Side-chain replacements in a nanobody designed against a bacterial DUF2442 domain-containing protein

The target, a DUF2442 domain-containing protein: MTISERLTDERVSDVRCTDDTLTVDLMDGRTISVPLAWFPRLATGTPAQRANWQPCAGGLGIHWPDLDEDLSTAGLLAGNPVPRAA

The starting nanobody: EVQLVESGGGLVQPGGSLRLSCAASGFTISDTATSWVRQAPGKGLEWIGTIDEDGTTYYNPSLKSLVTISRDNSKNTLYLQMNSLRAEDTATYYCAAADTYRGLVRSSILAYWGQGTTVTVSS

The predicted pose of the binder on its target:
């Protein structure tokens, strides 16, 4: 029996949206929350359209067919350089 | 180098109007979707609207009657017209653009941001 190493697993397990926040759970237990305003196509959608997501790229991507938006979990983990409020 | 520079902010009375400008350089503004986003003091980012490559505009439903986005491709400039301003519209207003040149992810993510212009609505 080899030592079972703890591996990161960046595959998406769940996605939730509010009016201002996108939240993504990963299979390894991490949760990422980012402003919805980063993603205009998501921000234009209704709550039902934003809830209608599906995994893609073996779970390393998230696709919203109603909004034609694709995000990678790696991209979400890397973040987005945006200005902060004063 | 990609740059976005907002201007036209300032003090305006309630009920007034204001037009903000965003001068783009380092890319052609009609090649990617560009957006206006605002942040009131102490609050999160609020998406205002987007104009896509073919000129179609999309707006936050809560702001749709108050704002109009346009662009002038000959000046490489994005505009935000705001009307009937109220104290709650006090915020820093940002121009932002999707990153079609990164090659990593083809999403709507707003990767390039200006420094913002401040609008204060007060008597």
């Amino acid at each position: 029996m080899t030592i079972s190493e703890r591996l990161t697993d960046e595959r998406v397990s769940d996605v939730r949206c509010t009016d201002d926040t996108l939240t993504v759970d990963l299979m390894d237990g991490r949760t990422i929350s980012v402003p919805l305003a980063w993603f205009p196509r998501l921000a234009t959608g209704t709550p039902a359209q934003r809830a209608n997501w599906q995994p893609c790229a073996g779970g390393l991507g998230i696709h919203w067919p109603d909004l034609d938006e694709d995000l990678s979990t790696a991209g979400l983990l890397a973040g987005n350089p945006v200005p902060r409020a004063a | 180098e990609v740059q976005l520079v907002e201007s036209g902010g300032g003090l305006v009375q309630p009920g007034g109007s204001l037009r903000l400008s965003c001068a783009a350089s380092g890319f052609t503004i009609s090649d990617t979707a560009t957006s206006w986003v605002r942040q009131a003091p102490g609050k999160g980012l609020e998406w205002i609207g987007t104009i896509d490559e073919d000129g179609t505009t999309y707006y936050n439903p809560s702001l749709k009657s108050l704002v109009t986005i346009s662009r002038d491709n000959s000046k490489n400039t994005l505009y935000l017209q705001m009307n009937s301003l109220r104290a709650e519209d006090t915020a820093t207003y940002y121009c932002a653009a999707a990153d079609t040149y990164r090659g990593l992810v083809r999403s709507s993510i707003l990767a390039y941001w200006g420094q913002g212009t401040t609008v204060t609505v007060s008597s």

The site comprises the target's largely helical stretch from Pro35 to Thr44, an acidic strand from Asp68 to Asp70, and a loop from Asn80 to Pro83. The nanobody's CDR3 reaches all three, while its framework residues Val37, Leu45 and Trp47 lie against the first stretch, and its Tyr94 and Trp113 against the loop. Numbering is sequential along each chain and follows no antibody scheme.

All structures and effects on binding described here are computed, not measured. Each variant is built on and compared with the template, the best design up to that point. Replacements are always in the nanobody.

The first variant has arginine in place of both Leu110 and Ala111 in CDR3. Leu110 rests on target Pro40 and hydrogen-bonds through its backbone to target Trp38 and Asn80, while Ala111 only grazes target Asn80 and Pro81. The variant is predicted to bind much more weakly, and no reliable complex emerges. Two long, charged side chains probably suit this largely nonpolar patch poorly, though their effects cannot be separated.

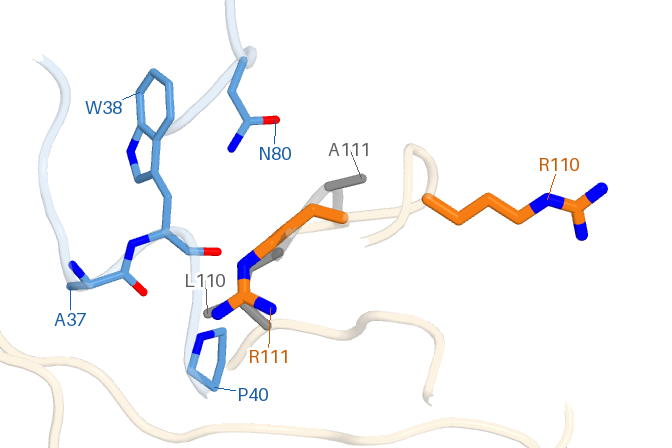
Arginines at 110 and 111, overlaid on the template's pose near target Trp38, Pro40 and Asn80, with old side chains gray, new ones orange and target residues blue. Dashes in these pictures mark polar contacts in a single prediction; the text follows the consensus of the predictions, so the two can differ.

Next come lysine in place of Ser108 and tyrosine in place of Ile109. The serine touches target Arg41 and hydrogen-bonds to target Glu69; the isoleucine contacts target Trp38, Phe39 and Asn80. Predicted binding is far weaker, with no trustworthy placement of the nanobody. Both new residues are larger, so crowding is a plausible cause.

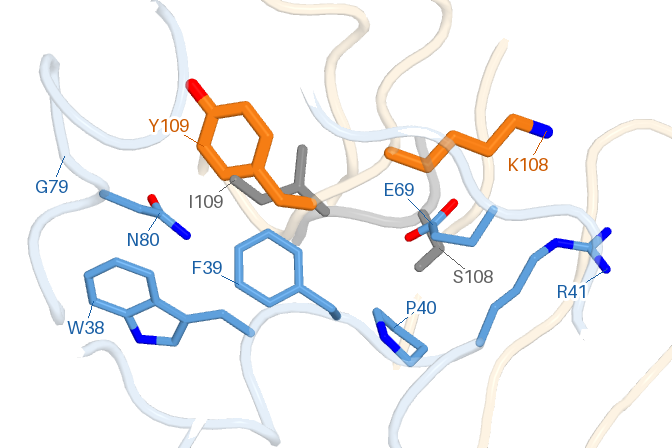
Lysine at 108 and tyrosine at 109, with target Trp38, Phe39, Arg41 and Glu69.

Another CDR3 variant carries glutamate in place of Tyr101, which has no steady contact with the target, and alanine in place of Ile109, which lies against target Trp38, Phe39 and Asn80. It is predicted to bind more tightly and becomes the template. Ala109 keeps only the contact with target Phe39, and Glu101 finds no partner. A smaller residue at 109 may let the loop settle more comfortably, but the glutamate could also contribute.

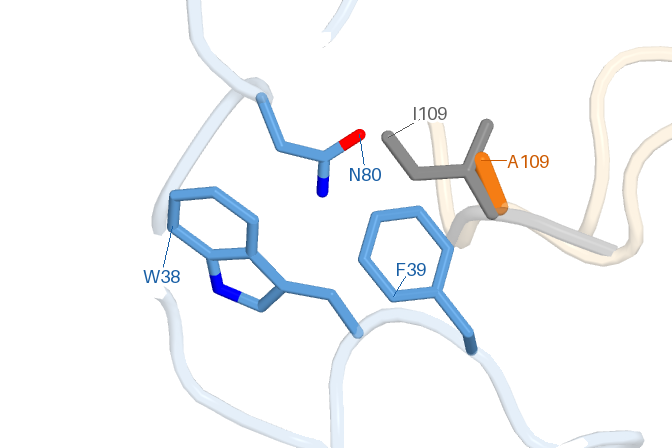
Alanine in place of Ile109, beside target Trp38, Phe39 and Asn80.

Aspartate in place of Ala111 changes a residue that just brushes target Pro81. This variant is predicted to bind more weakly. The aspartate makes the same marginal contact, so the likely cost is a charge held at the interface with nothing to pair with.

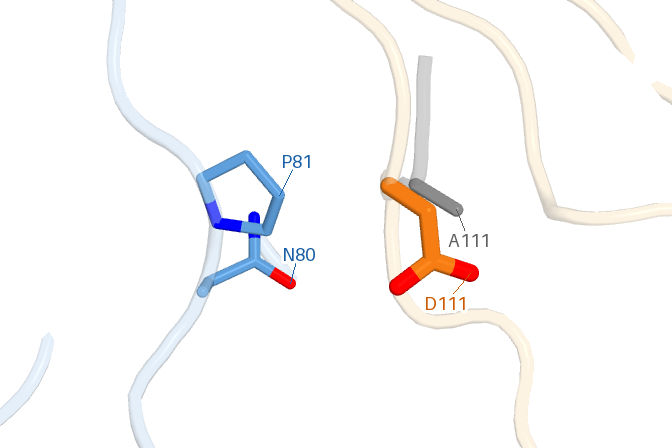
Aspartate in place of Ala111, near target Asn80 and Pro81.

Lysine in place of Arg106, also in CDR3, is combined with tyrosine in place of Ala111. The arginine forms salt bridges with target Asp68 and Asp70, and the alanine skims target Pro81. The prediction is weaker binding. Lys106 keeps the bridge to Asp68 but trades the other for a backbone hydrogen bond, while nanobody Tyr111 and Val105 settle against target Pro81 and Asp70, respectively. Lysine may span two carboxylates less well than arginine, or the tyrosine may be too bulky.

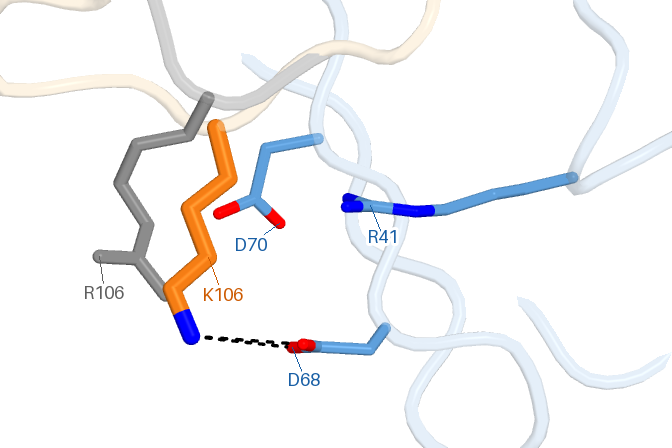
Lysine in place of Arg106, with target Arg41, Asp68 and Asp70.

The next variant has glutamate in place of Ser108 and methionine in place of Ala109. In the template, the serine hydrogen-bonds to target Glu69 and the backbone of target Arg41, and the alanine touches target Phe39. The pair is predicted to bind more weakly. Glu108 gains a salt bridge to Arg41 and Met109 reaches target Asn80, but the serine's side-chain hydrogen bonds disappear, as does one from nanobody Trp113 to target Pro81. The new contacts apparently do not repay these losses.

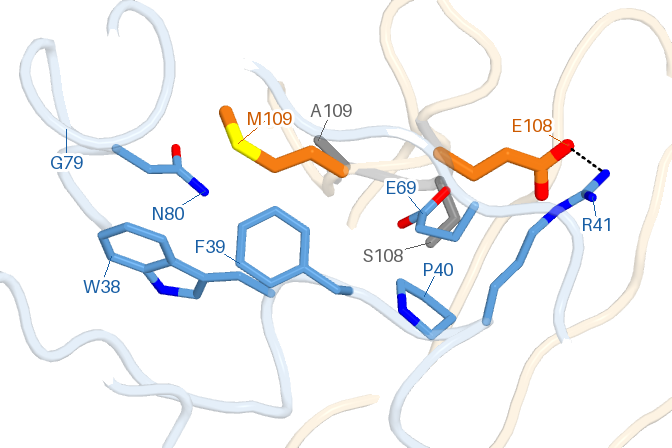
Glutamate at 108 and methionine at 109, with target Phe39, Arg41, Glu69 and Asn80.

Leucine in place of Ser107 comes with histidine in place of Ser108. The first serine lightly touches target Glu69, Asp70 and Leu71, and the second bonds to target Arg41 and Glu69. Much weaker binding is predicted, and the model gives no dependable pose. This part of CDR3 may run too close to the target to accept two larger side chains.

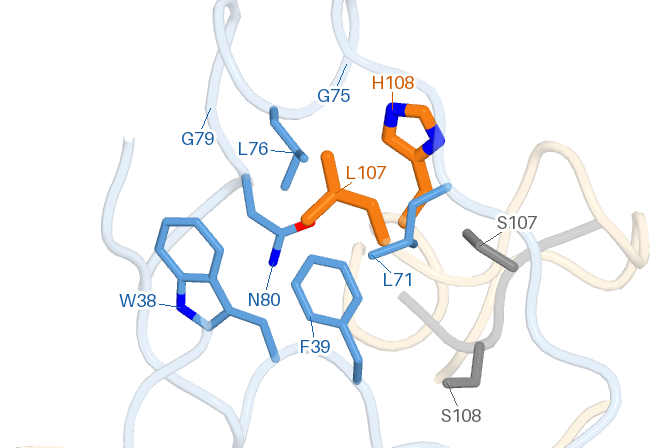
Leucine at 107 and histidine at 108, overlaid on the template's pose, with target Phe39, Leu71 and Asn80.

Tyrosine in place of Ala109, whose methyl group meets target Phe39, is tested alone. The nanobody is predicted to bind more weakly. The ring contacts target Trp38, Phe39, Leu71, Gly75 and Asn80 and hydrogen-bonds to the Gly75 backbone. However, the pose shifts, nanobody Tyr58 leaves target Thr44, and nanobody Trp113 loses its bond to target Pro81. Making room for the ring seems to cost more elsewhere than it gains locally.

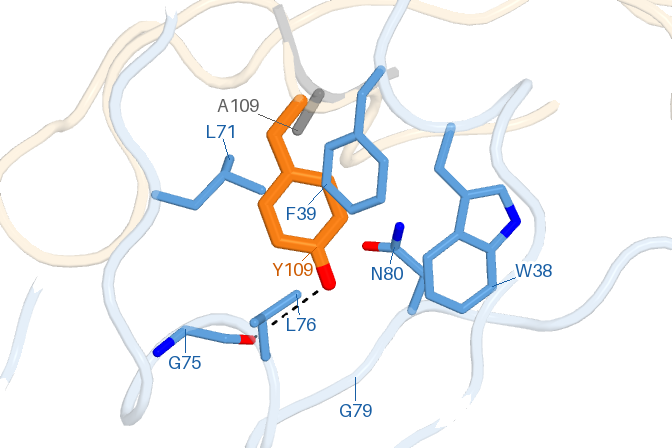
Tyrosine in place of Ala109, among target Trp38, Phe39, Leu71, Gly75 and Asn80.

Arginine in place of Ser35, a CDR1 residue at the fringe of target Pro40, is paired with valine in place of Ala109, next to target Phe39. This variant is predicted to bind far more weakly. With no credible pose, the cause is uncertain: the long arginine, the branched valine or both may obstruct a close approach.

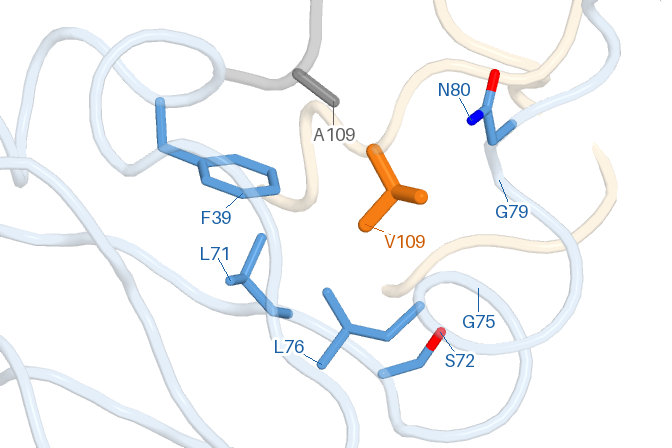
Valine in place of Ala109, with target Phe39, Leu71, Gly75 and Asn80.

Also in CDR1, isoleucine in place of Ala33 enlarges a residue that makes no lasting contact with the target. The variant is predicted to bind more tightly, and the replacement is carried forward. Ile33 lies against target Pro40 and Arg41. Its longer nonpolar side chain probably fills a gap that alanine cannot span, without disturbing other contacts.

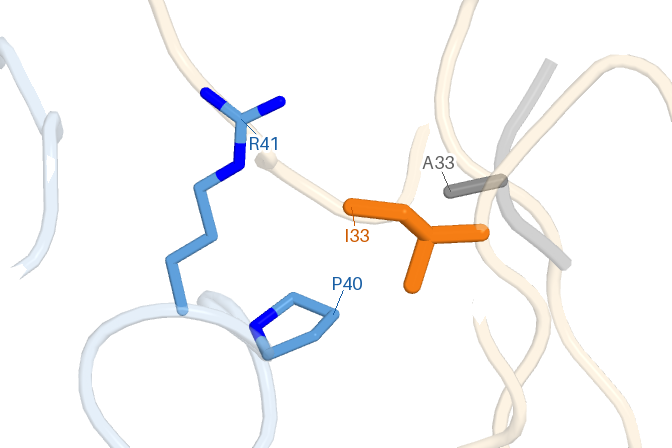
Isoleucine in place of Ala33, with target Pro40 and Arg41.

The following variant puts glutamate in place of Ser35 and phenylalanine in place of Leu110. The serine grazes target Pro40, while the leucine sits on target Trp38 and Pro40 and makes backbone bonds to target Trp38 and Asn80. Binding is predicted to be much weaker, and no convincing complex forms. A buried carboxylate or a rigid ring in the leucine's space could each be responsible.

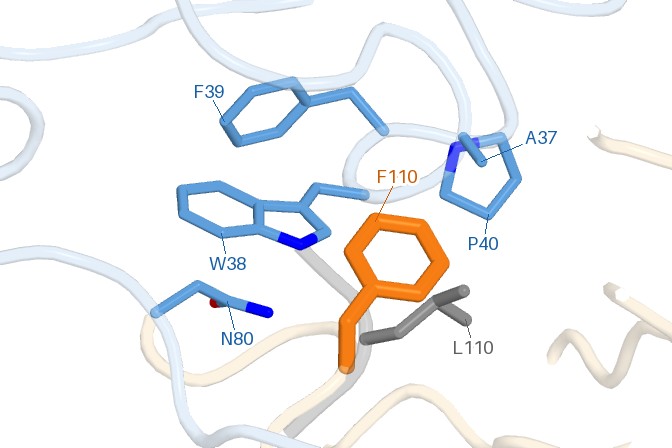
Phenylalanine in place of Leu110, overlaid on the template's pose near target Trp38, Pro40 and Asn80.

Tyrosine in place of Ala111, which scarcely reaches target Pro81, now appears by itself. It yields a nanobody predicted to bind more weakly. The ring does rest on the proline, but nanobody Ser108 loses its hydrogen bond to the backbone of target Arg41, suggesting that bulk here disturbs the seating of CDR3.

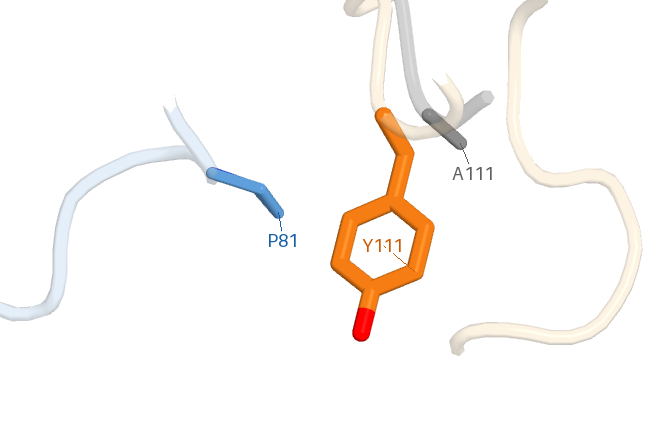
Tyrosine in place of Ala111, beside target Pro81.

Isoleucine in place of Arg102 removes a CDR3 charge that has no steady partner on the target. Predicted binding is essentially unchanged, and the template keeps its arginine. The isoleucine likewise makes no stable contact, which probably explains the indifference.

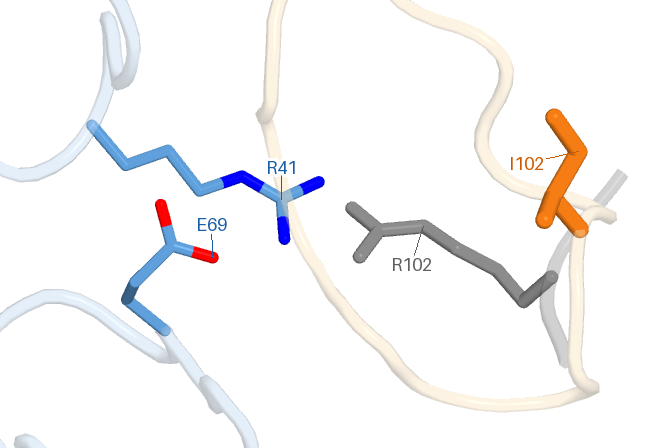
Isoleucine in place of Arg102, with target Arg41 and Glu69.

Isoleucine in place of Leu110 is then joined to tyrosine in place of Ala111. The leucine covers target Trp38 and Pro40, and the alanine brushes target Pro81. The combination is predicted to bind more weakly. Ile110 preserves the leucine's contacts, Tyr111 meets Pro81 and nanobody Leu45 reaches target Pro83, but nanobody Arg106 loses a backbone hydrogen bond with target Asp70. Since the tyrosine is unfavorable alone, it may account for the result.

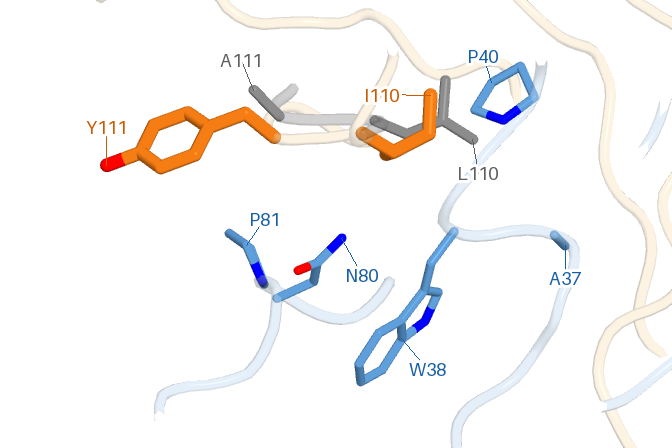
Isoleucine at 110 and tyrosine at 111, with target Trp38, Pro40 and Pro81.

A further CDR3 variant has arginine in place of Leu104, which lacks steady target contacts, and glycine in place of Val105, which skims target Asp70. Tighter binding is predicted, and both replacements enter the template. Arg104 has no stable partner, and Gly105 only grazes target Arg41, Asp68 and Asp70. Nanobody Thr50 gains contact with target Thr44, while nanobody Arg106 loses its salt bridge to target Asp68. These contacts do not readily explain the gain; glycine's flexibility or added positive charge near the acidic strand might help.

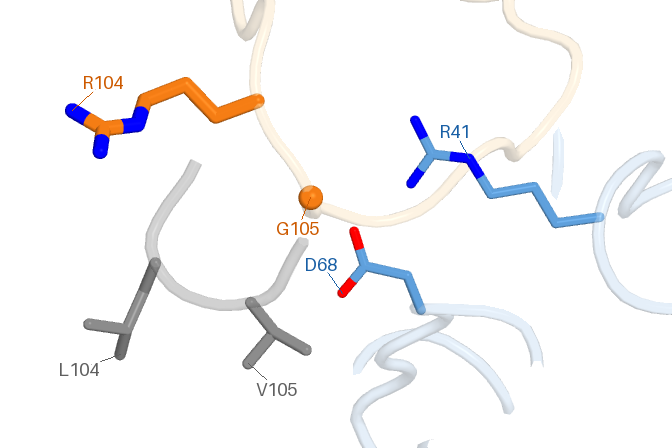
Arginine at 104 and glycine at 105 near target Arg41 and Asp68, with the preceding nanobody overlaid on the variant's pose.

Phenylalanine in place of Gly105, at the edge of target Arg41, Asp68 and Asp70, accompanies leucine in place of Ala109, which touches target Phe39. The variant is predicted to bind more weakly. Phe105 spreads over target Ala57, Gly61, Asp70, Leu71 and Ser72, and Leu109 adds target Trp38 and Asn80. Meanwhile nanobody Thr50 and Trp113 part from target Thr44 and Pro81, respectively. Extra bulk in CDR3 again seems to loosen the surrounding interface.

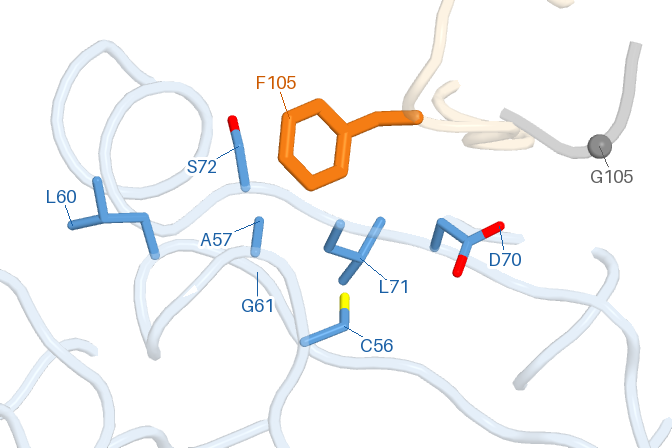
Phenylalanine in place of Gly105 near target Ala57, Gly61 and Asp70, with the template overlaid on the variant's pose.

Lysine in place of Ser107 is tested with arginine in place of Leu110. The serine lightly contacts target Phe39 and Glu69 to Leu71, and the leucine lies on target Trp38 and Pro40. The result is predicted to bind far more weakly and cannot be placed reliably. Both variants with arginine at 110 behave this way, consistent with a need for a nonpolar residue there, though neither isolates it.

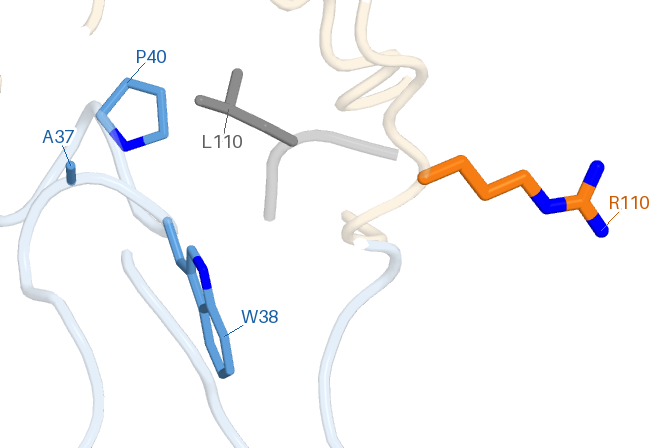
Arginine in place of Leu110, overlaid on the template's pose beside target Ala37, Trp38 and Pro40.

Arginine in place of Gly105 is paired with tryptophan in place of Arg106. The glycine borders target Arg41, Asp68 and Asp70, and the Arg106 backbone hydrogen-bonds to target Arg41. Predicted binding is weaker. Trp106 contacts target Ala57, Asp70 and Ser72 and bonds to the Asp70 backbone, while Arg105 hardly engages. Target Arg41 loses its bonds to nanobody positions 106 and 108, which may outweigh the new packing.

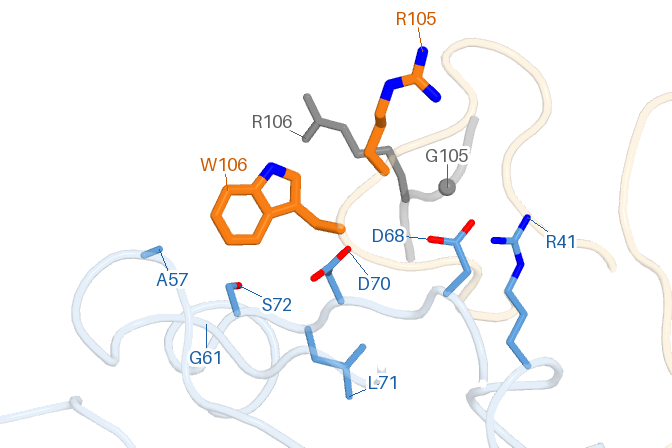
Arginine at 105 and tryptophan at 106, with target Arg41, Ala57, Asp70 and Ser72.

The best design overall carries Ile33, Glu101, Arg104, Gly105 and Ala109. It is predicted to bind much more tightly than the starting nanobody, and its interface is modelled with confidence.

Its sequence: EVQLVESGGGLVQPGGSLRLSCAASGFTISDTITSWVRQAPGKGLEWIGTIDEDGTTYYNPSLKSLVTISRDNSKNTLYLQMNSLRAEDTATYYCAAADTERGRGRSSALAYWGQGTTVTVSS

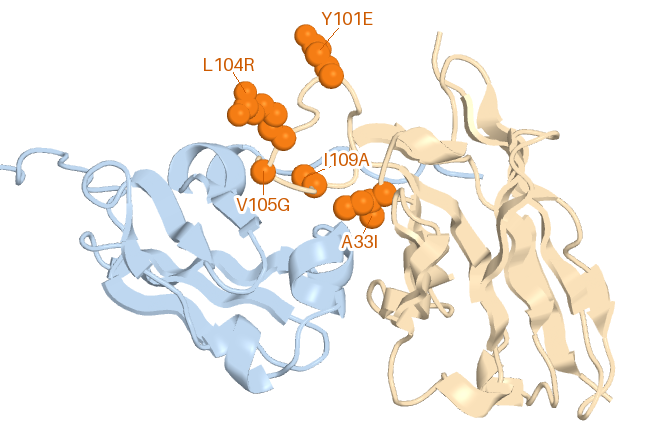
The whole final complex, with the target pale blue, the nanobody pale orange and side chains that differ from the start as orange spheres.

The predictions favor a binder whose CDR3 lies close against the target through positions 108 to 110. Serine at 108 supplies hydrogen bonds to target Arg41 and Glu69, alanine at 109 fits against target Phe39, and leucine at 110 covers target Trp38 and Pro40 while its backbone bonds to target Trp38 and Asn80. Alanine is preferred at 111, whereas position 33 benefits from a larger aliphatic side chain that reaches target Pro40 and Arg41. Arg104 and Gly105 are favored as a pair, and Glu101 is supported only together with Ala109. Around this core, nanobody Val37, Leu45, Trp47, Thr50 and Tyr58 cover the target's helical stretch, and nanobody Tyr94 and Trp113 meet its loop, although none of these is varied.

The predictions disfavor tyrosine at 109 and aspartate or tyrosine at 111. On the less direct evidence of paired replacements, they also argue against large or charged residues at 35, 107 and 108, charged or aromatic ones at 110, and bulky ones at 105. Added contact appears to help against this target when it fills an open gap and leaves the existing hydrogen bonds and surrounding packing intact.